Mutating a nanobody against a Flavobacterium endonuclease

The target was an endonuclease from Flavobacterium, possibly a single domain of it: MFQTVGEHNYFVYILTNKSKSVLYIGFTTNLKDRLHFHQNQEAHSKSFTARYNCFYLIYWEHYTDVQLAIDRETQLKKWSRIKKDDLINKINPDWRFLNEEI

The starting nanobody, numbered sequentially along its chain, was: QVQLQESGGGLVQAGGSLRLSCAASERISGIYTVGWFRQAPGREREFLAQITWGRGYTYYAESVKDRTTISRDNAKNTVYLEMNNLNADDTGIYFCAAELGMKLGKASYYSYWGQGTQVTVSS

This is the structural model for those sequences.
Amino acid sequence: MFQTVGEHNYFVYILTNKSKSVLYIGFTTNLKDRLHFHQNQEAHSKSFTARYNCFYLIYWEHYTDVQLAIDRETQLKKWSRIKKDDLINKINPDWRFLNEEI
Amino acid sequence: QVQLQESGGGLVQAGGSLRLSCAASERISGIYTVGWFRQAPGREREFLAQITWGRGYTYYAESVKDRTTISRDNAKNTVYLEMNNLNADDTGIYFCAAELGMKLGKASYYSYWGQGTQVTVSS
């Protein structure tokens, strides 16, 4: 069950496709709604996540300060693939899809 | 909100082991991570280990990973820390903490803190 605390909830998250070949870094104030949006985009959408079927959550962080979340998202987007993989491997080594857990 | 209470501290002989418990006041959501930290006299809080409540994935500080185990018991709403081969440098106040998400290894990431339990290692 997904629970938030207080009024200020900001999420930085990583999605992957089924084969785990591509990663998408995102930011949102409501992670559950955002995952639903990604999964229900039109088939001809030009968004990265629709184009690559990048709907599967594998990592996420929570913040109560919006600037910290934005700074973290920016940092993650600049990382090499290897560095992102290292982060994911530390806490989700099976690269388990977490969508149903939030 | 979640309230945390540590127990299991006290006096331990060098070379011995500790087993600490962190009990939550209510059911912990699977999207939380629980971590253990310690604070030696005159030092800043040091990360030891964390566990995701839902899947039980663990992450350890390098300095203690070879002698430390974090675990959880969902039925008891409790997280445990075991540490072996204690020495005087392990003396300090041990804290558990909880936070939403999966951020790794820093005290500043955690919003909910226990009061701490003292561990003293004698020679």

All structures and effects described here were computed, with the predicted interface as the basis for comparison, and none was measured.

The first variant was Ile31Arg + Lys106Arg. In the nanobody's CDR1, Ile31 lay against target Gln3, Trp60 and Ile102, while Lys106 in CDR3 had no stable contact. The pair was predicted to boost binding and became the template, the design on which further mutations were made. Arg31 kept Trp60 and Ile102, and Arg106 stayed unengaged. The gain may have come from elsewhere, as nanobody Val2 and Ala98 reached target Phe2, and nanobody Arg27 formed a backbone hydrogen bond with target Met1.

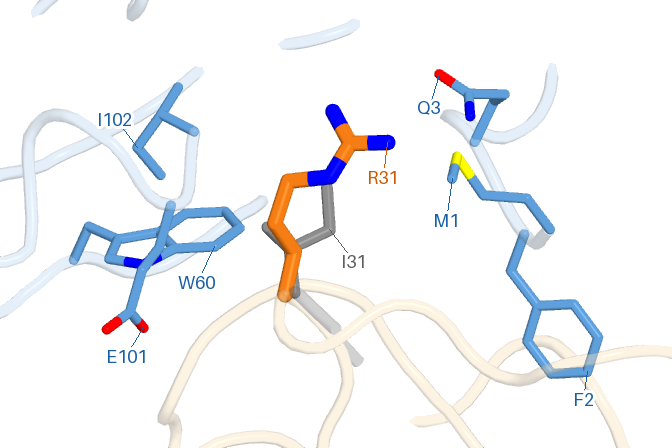
Ile31Arg near target Gln3, Trp60 and Ile102, with the old side chain gray, the new one orange and target residues blue. In every panel, a dashed line is a polar contact in that particular model; some don't hold up in repeat predictions, and the text doesn't count them.

Met102Leu + Lys103Met changed adjacent CDR3 residues. Met102 touched target Tyr59, Trp60, Ile91 and Leu98 and paired its backbone with Trp60. Lys103 rested on target Glu61 and Tyr63 and hydrogen-bonded to the His62 backbone. The variant underperformed in silico and was dropped. Leu102 preserved the backbone pairing but no longer packed against Trp60 or Leu98, and Met103 retained only Glu61. Methionine's reach and lysine's hydrogen bond may both have mattered.

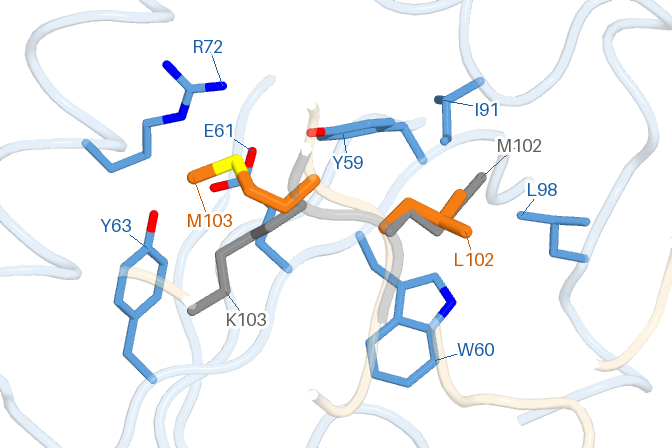
Met102Leu + Lys103Met beside target Tyr59, Trp60, Glu61, Tyr63, Ile91 and Leu98.

Tyr57Lys + Lys103Ile altered Lys103 again, along with a CDR2 tyrosine that covered target Ile91, Asn92, Pro93 and Asp94 and hydrogen-bonded to Asp94. Binding was predicted to be much worse, so the template stood. The complex could not be placed reliably, but lysine lacks a ring to lay across that loop, and isoleucine cannot form a side-chain hydrogen bond.

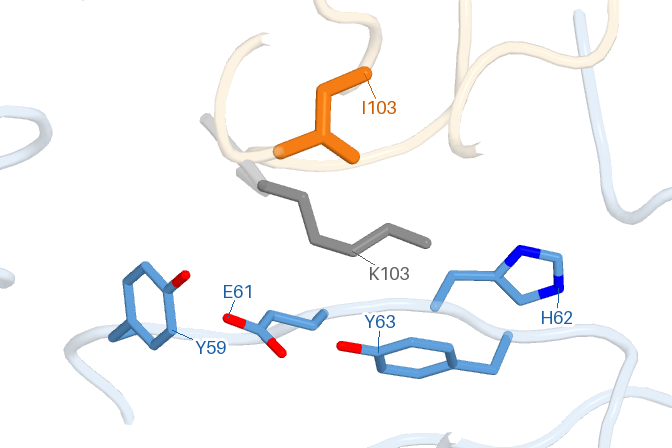
Lys103Ile laid onto the template's pose, near target Glu61, His62 and Tyr63.

In Arg31Trp + Gly101Tyr, aromatic rings replaced the arginine on target Trp60 and Ile102 and a CDR3 glycine that only grazed Trp60. This was predicted to diminish binding sharply and was discarded. No dependable arrangement emerged, though two bulky rings may have crowded the space around Trp60.

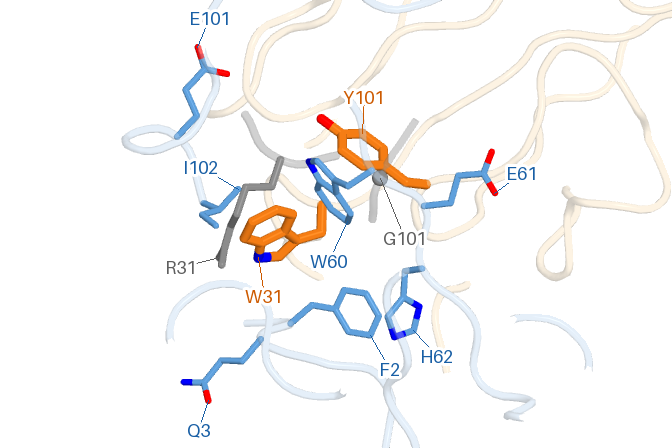
Arg31Trp + Gly101Tyr around target Trp60, His62 and Ile102.

Leu100Ser + Tyr112His came next, both in CDR3. Leu100 contacted target Thr4, Trp60 and His62, and Tyr112 leaned on target Val5. The variant was predicted to bind far more weakly and was not kept. Its position on the target was uncertain, but serine was plausibly too short to cover Trp60 and His62.

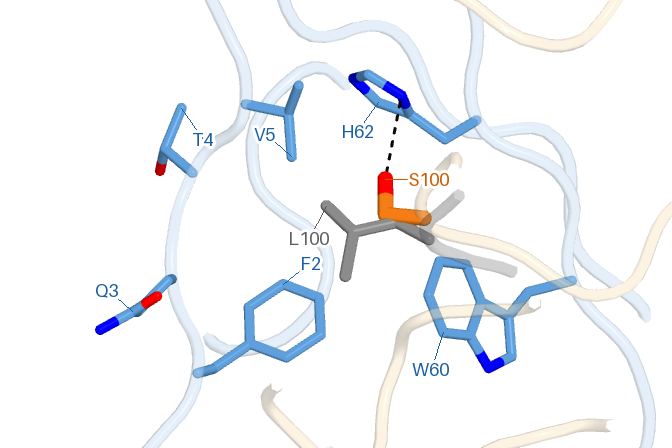
Leu100Ser near target Thr4, Trp60 and His62.

Tyr32Arg + Tyr57Ile exchanged two tyrosines. Tyr32 in CDR1 sat on target Phe2 and hydrogen-bonded to the backbone of Phe2 and Gln3, while Tyr57 spanned target Ile91 to Asp94. The variant was predicted to bind worse, leaving the template unchanged. Arg32 merely brushed target Val5, and Ile57 held only Ile91 and Pro93. Nanobody Val2, Arg27 and Ala98 also let go of the target's N-terminus, suggesting that Tyr32 had helped hold that segment.

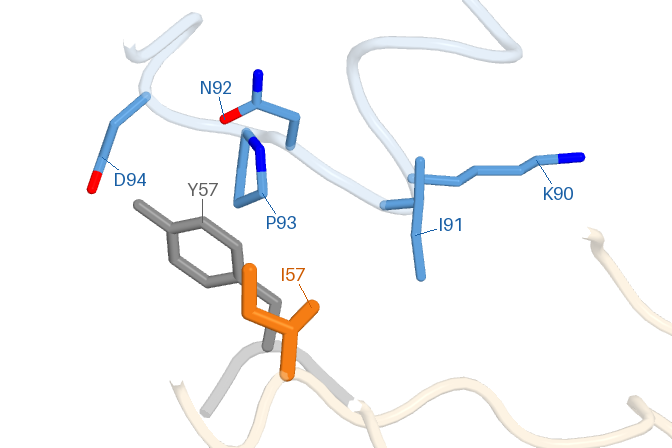
Tyr57Ile against the target stretch from Lys90 to Asp94.

Gly30Lys + Leu100Gln added a side chain at a CDR1 position with no lasting contact and replaced the leucine on target Thr4, Trp60 and His62. It outperformed the template in silico and took its place. Lys30 lay against target Glu101, and Gln100 kept Trp60 and His62, although nanobody Tyr32 lost its bond to Gln3 and Tyr112 left Val5. Lysine probably suited the acidic surroundings, while glutamine was long enough to stand in for leucine, but their contributions could not be separated.

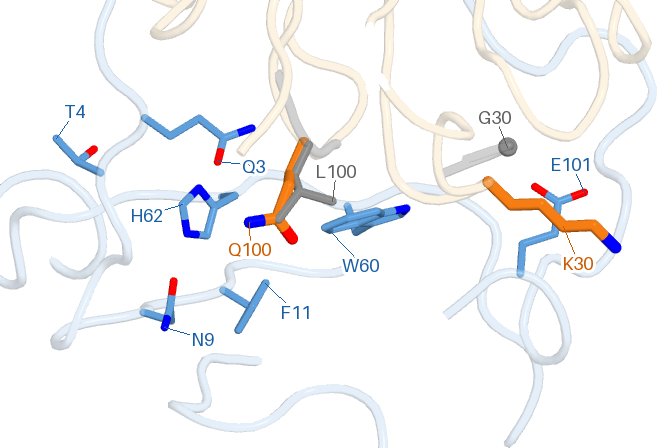
Gly30Lys + Leu100Gln with target Trp60, His62 and Glu101.

In this template, Tyr57 touched target Ile91 to Asp94 and Arg96, with a hydrogen bond to Asn92, and Met102 still bridged target Tyr59, Trp60, Ile91 and Leu98. Tyr57Gln + Met102Val was predicted to diminish binding greatly and was set aside. There was no trustworthy structure to inspect, but both replacements offered less nonpolar surface, which may have left Ile91 poorly covered.

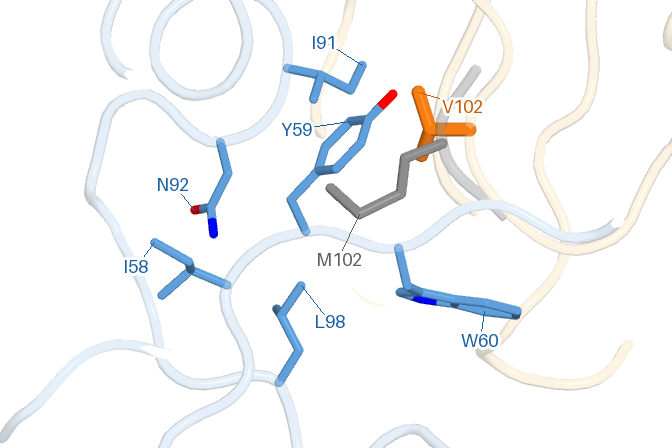
Met102Val laid onto the template's pose, near target Tyr59, Trp60, Ile91 and Leu98.

Arg31Gly + Gln100Lys changed two neighbors of target Trp60, with Arg31 also touching target Ile102 and Gln100 touching His62. The variant was predicted to bind more weakly and was not adopted. Lys100 kept glutamine's partners, while Gly31 made only a backbone hydrogen bond with target Glu101. Lost packing at position 31 was one likely cost.

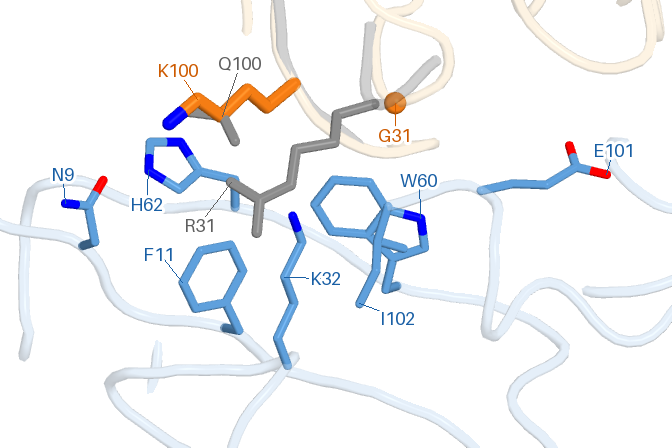
Arg31Gly + Gln100Lys near target Trp60, His62, Glu101 and Ile102.

Arg31Lys + Gln100Lys revisited the same residues around target Trp60, this time keeping a positive charge at 31. It underperformed badly in silico, with no reliable placement, and the template remained. Because both variants carried Lys100, lysine at 31 appeared less suitable than even glycine in that setting. Charge alone therefore seemed an unlikely explanation for arginine's fit.

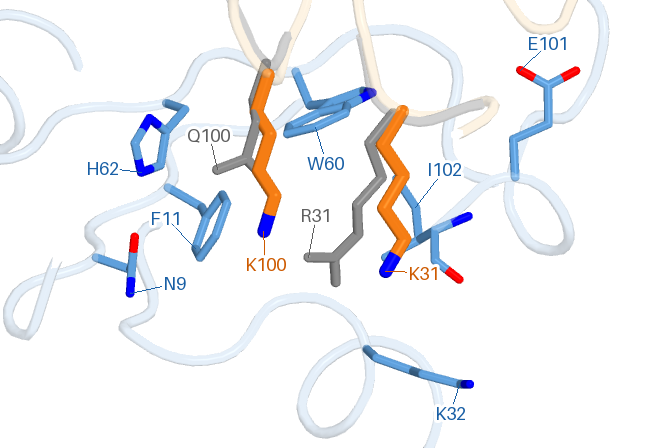
Arg31Lys + Gln100Lys laid onto the template's pose, near target Lys32, Trp60, His62 and Ile102.

Thr52Ser + Ser111Pro trimmed a CDR2 threonine that touched target Ile91 and replaced a CDR3 serine with no regular contact. Predicted binding was much worse, and neither mutation was retained. The model gave no clear binding position. Serine lacks threonine's methyl group, and proline could have distorted CDR3, so either might have been responsible.

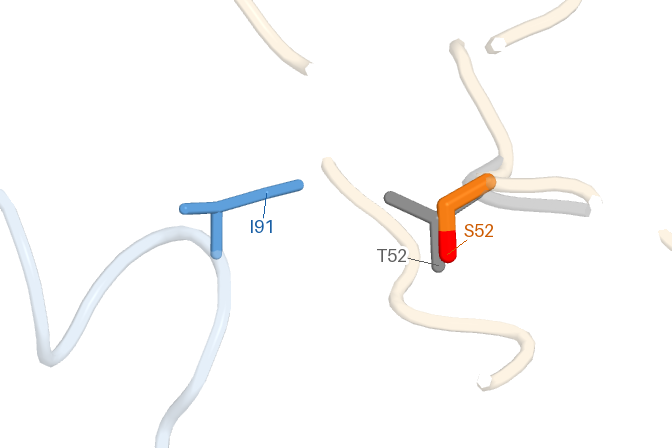
Thr52Ser laid onto the template's pose, beside target Ile91.

Tyr59Gly + Tyr112Lys removed the nanobody's CDR2 ring that rested on target Lys90 and a CDR3 ring that by then only skimmed target Gln3. The variant was predicted to bind far more weakly and was dropped. Its placement was too uncertain to read contacts from, but glycine would have left nothing to cover the hydrocarbon stem of Lys90.

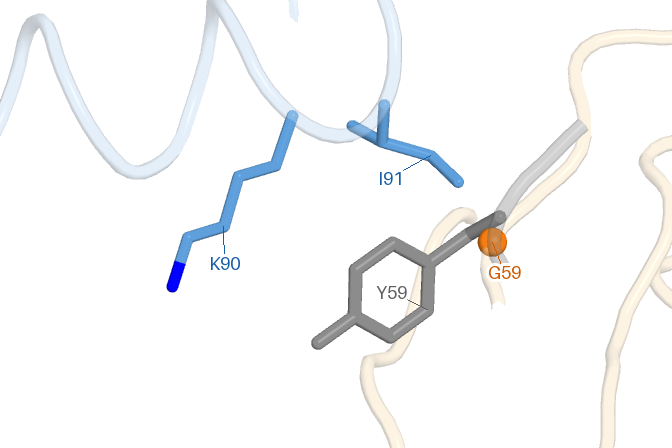
Nanobody Tyr59Gly beside target Lys90 and Ile91.

Arg31Met + Leu104Val involved the arginine on target Trp60 and Ile102 and a CDR3 leucine on target Lys90 and Ile91. It underperformed in silico and was not carried forward. Met31 kept both partners and added target Phe11, but Val104 reached only Ile91. Nanobody Tyr57 also lost Pro93 and Asp94, and Lys103 lost its bond to His62. The shorter valine may have loosened that side of the interface.

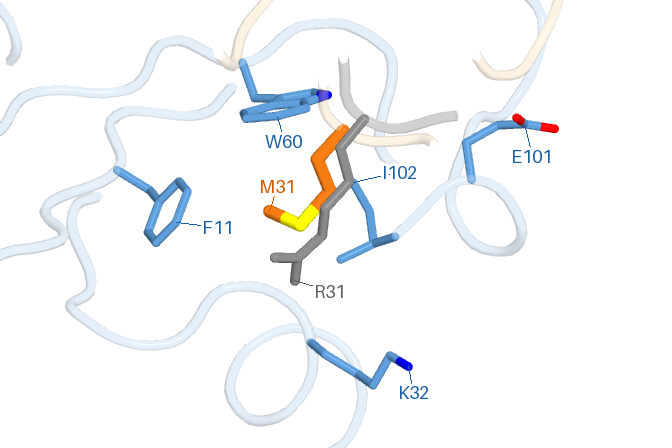
Arg31Met among target Phe11, Trp60 and Ile102.

Arg55Leu + Ala98Val changed a CDR2 arginine that lay against the similarly charged target Arg96, and a CDR3 alanine with no steady contact in this template. The variant was predicted to bind more tightly and became the template. Leu55 packed against target Arg96 and Glu101, and Val98 reached target Phe2. Nanobody Arg31 gained a backbone hydrogen bond with Glu101, though it also neared the positive target Lys32. Relief of repulsion at 55 and extra nonpolar contact at 98 could each have helped.

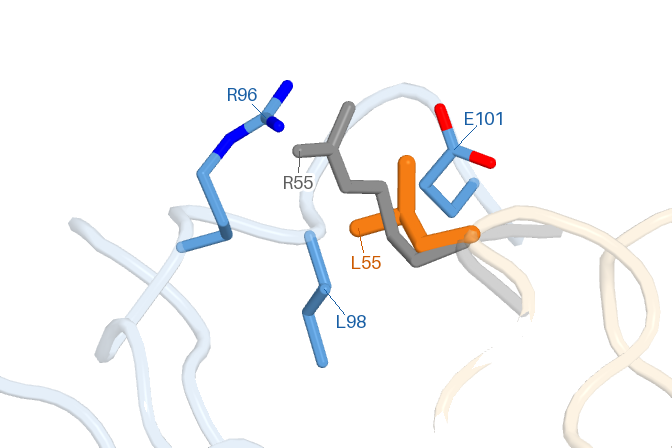
Arg55Leu beside target Arg96, Leu98 and Glu101.

Lys30Gly + Lys103Gly removed two lysines. Lys30 touched target Glu101 and hydrogen-bonded to the Glu100 backbone, while Lys103 held target Glu61, His62 and Tyr63. This was predicted to diminish binding markedly, so both lysines stayed. The glycines hardly reached the target, and nanobody Glu99 lost its hydrogen bond to His62. New contacts elsewhere, including nanobody Tyr109 on Tyr63, apparently could not replace long, positive side chains next to glutamates.

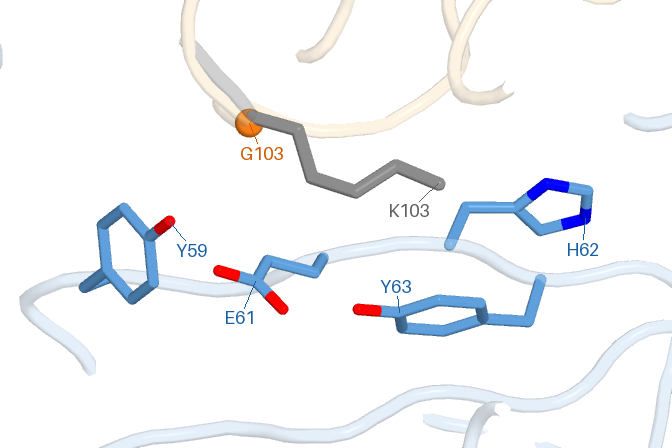
Lys103Gly near target Tyr59, Glu61, His62 and Tyr63.

Arg31Asn + Tyr32Phe altered adjacent CDR1 residues. Arg31 contacted target Trp60, Glu101 and Ile102 near Lys32, and Tyr32 packed on target Phe2 and hydrogen-bonded to its backbone. The variant was predicted to bind much worse and was discarded. Asn31 kept Trp60 and Ile102 but lost the Glu101 bond, and Phe32 made no stable contact. The tyrosine hydroxyl may have anchored its ring, although this pair did not isolate that effect.

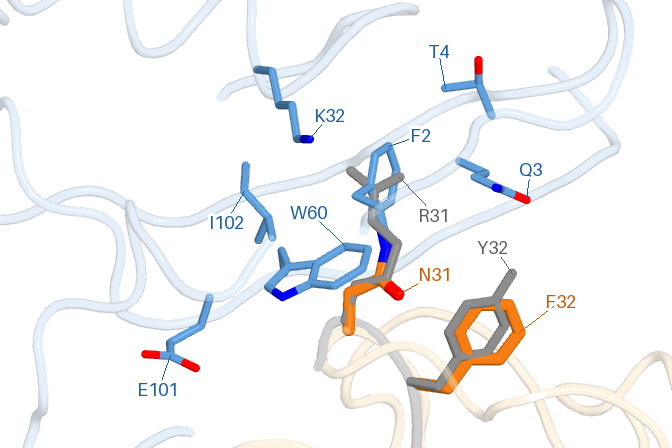
Arg31Asn + Tyr32Phe near target Phe2, Trp60, Glu101 and Ile102.

The best design carried Gly30Lys + Ile31Arg + Arg55Leu + Ala98Val + Leu100Gln + Lys106Arg. It was predicted to bind far better than the starting nanobody, with moderate confidence in its modelled interface. Its sequence was: QVQLQESGGGLVQAGGSLRLSCAASERISKRYTVGWFRQAPGREREFLAQITWGLGYTYYAESVKDRTTISRDNAKNTVYLEMNNLNADDTGIYFCAVEQGMKLGRASYYSYWGQGTQVTVSS

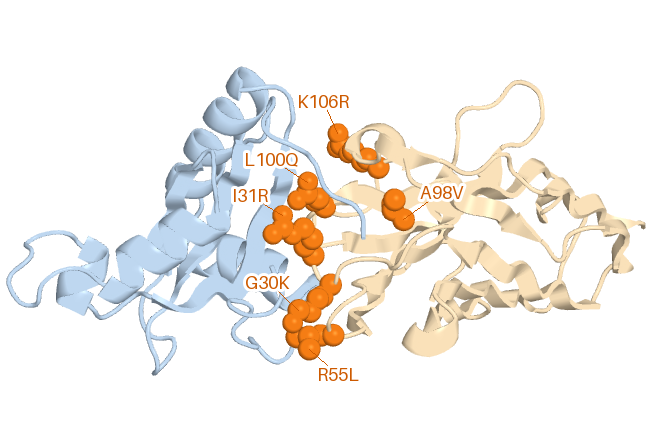
The final complex, with the target pale blue, the nanobody pale orange and the side chains that differ from the start as orange spheres.

The predictions favored a CDR3 fitted along the target strand from Tyr59 to Tyr63, with a long, flexible Met102 pairing its backbone with Trp60, a hydrogen-bonding Lys103 beside Glu61, and a neutral, medium-length Gln100 over Trp60 and His62. Around target Lys90, Ile91 and the following loop, they favored broad packing from nanobody Tyr57, Tyr59 and Leu104, supported by Thr52.

At the target's C-terminal end, the preferred nanobody residues were Lys30 by Glu100 and Glu101, Arg31 on Trp60 and Ile102, and an uncharged Leu55 facing Arg96. Target Phe2 was best served by nanobody Tyr32, with its hydroxyl, and a small nonpolar Val98. Arg106 had no evident role.

The predictions argued against shortening the main packing residues, replacing the contacting tyrosines, crowding Trp60 with rings, or placing a positive charge against Arg96. Because every variant carried two mutations, these preferences remain inferences about the individual positions.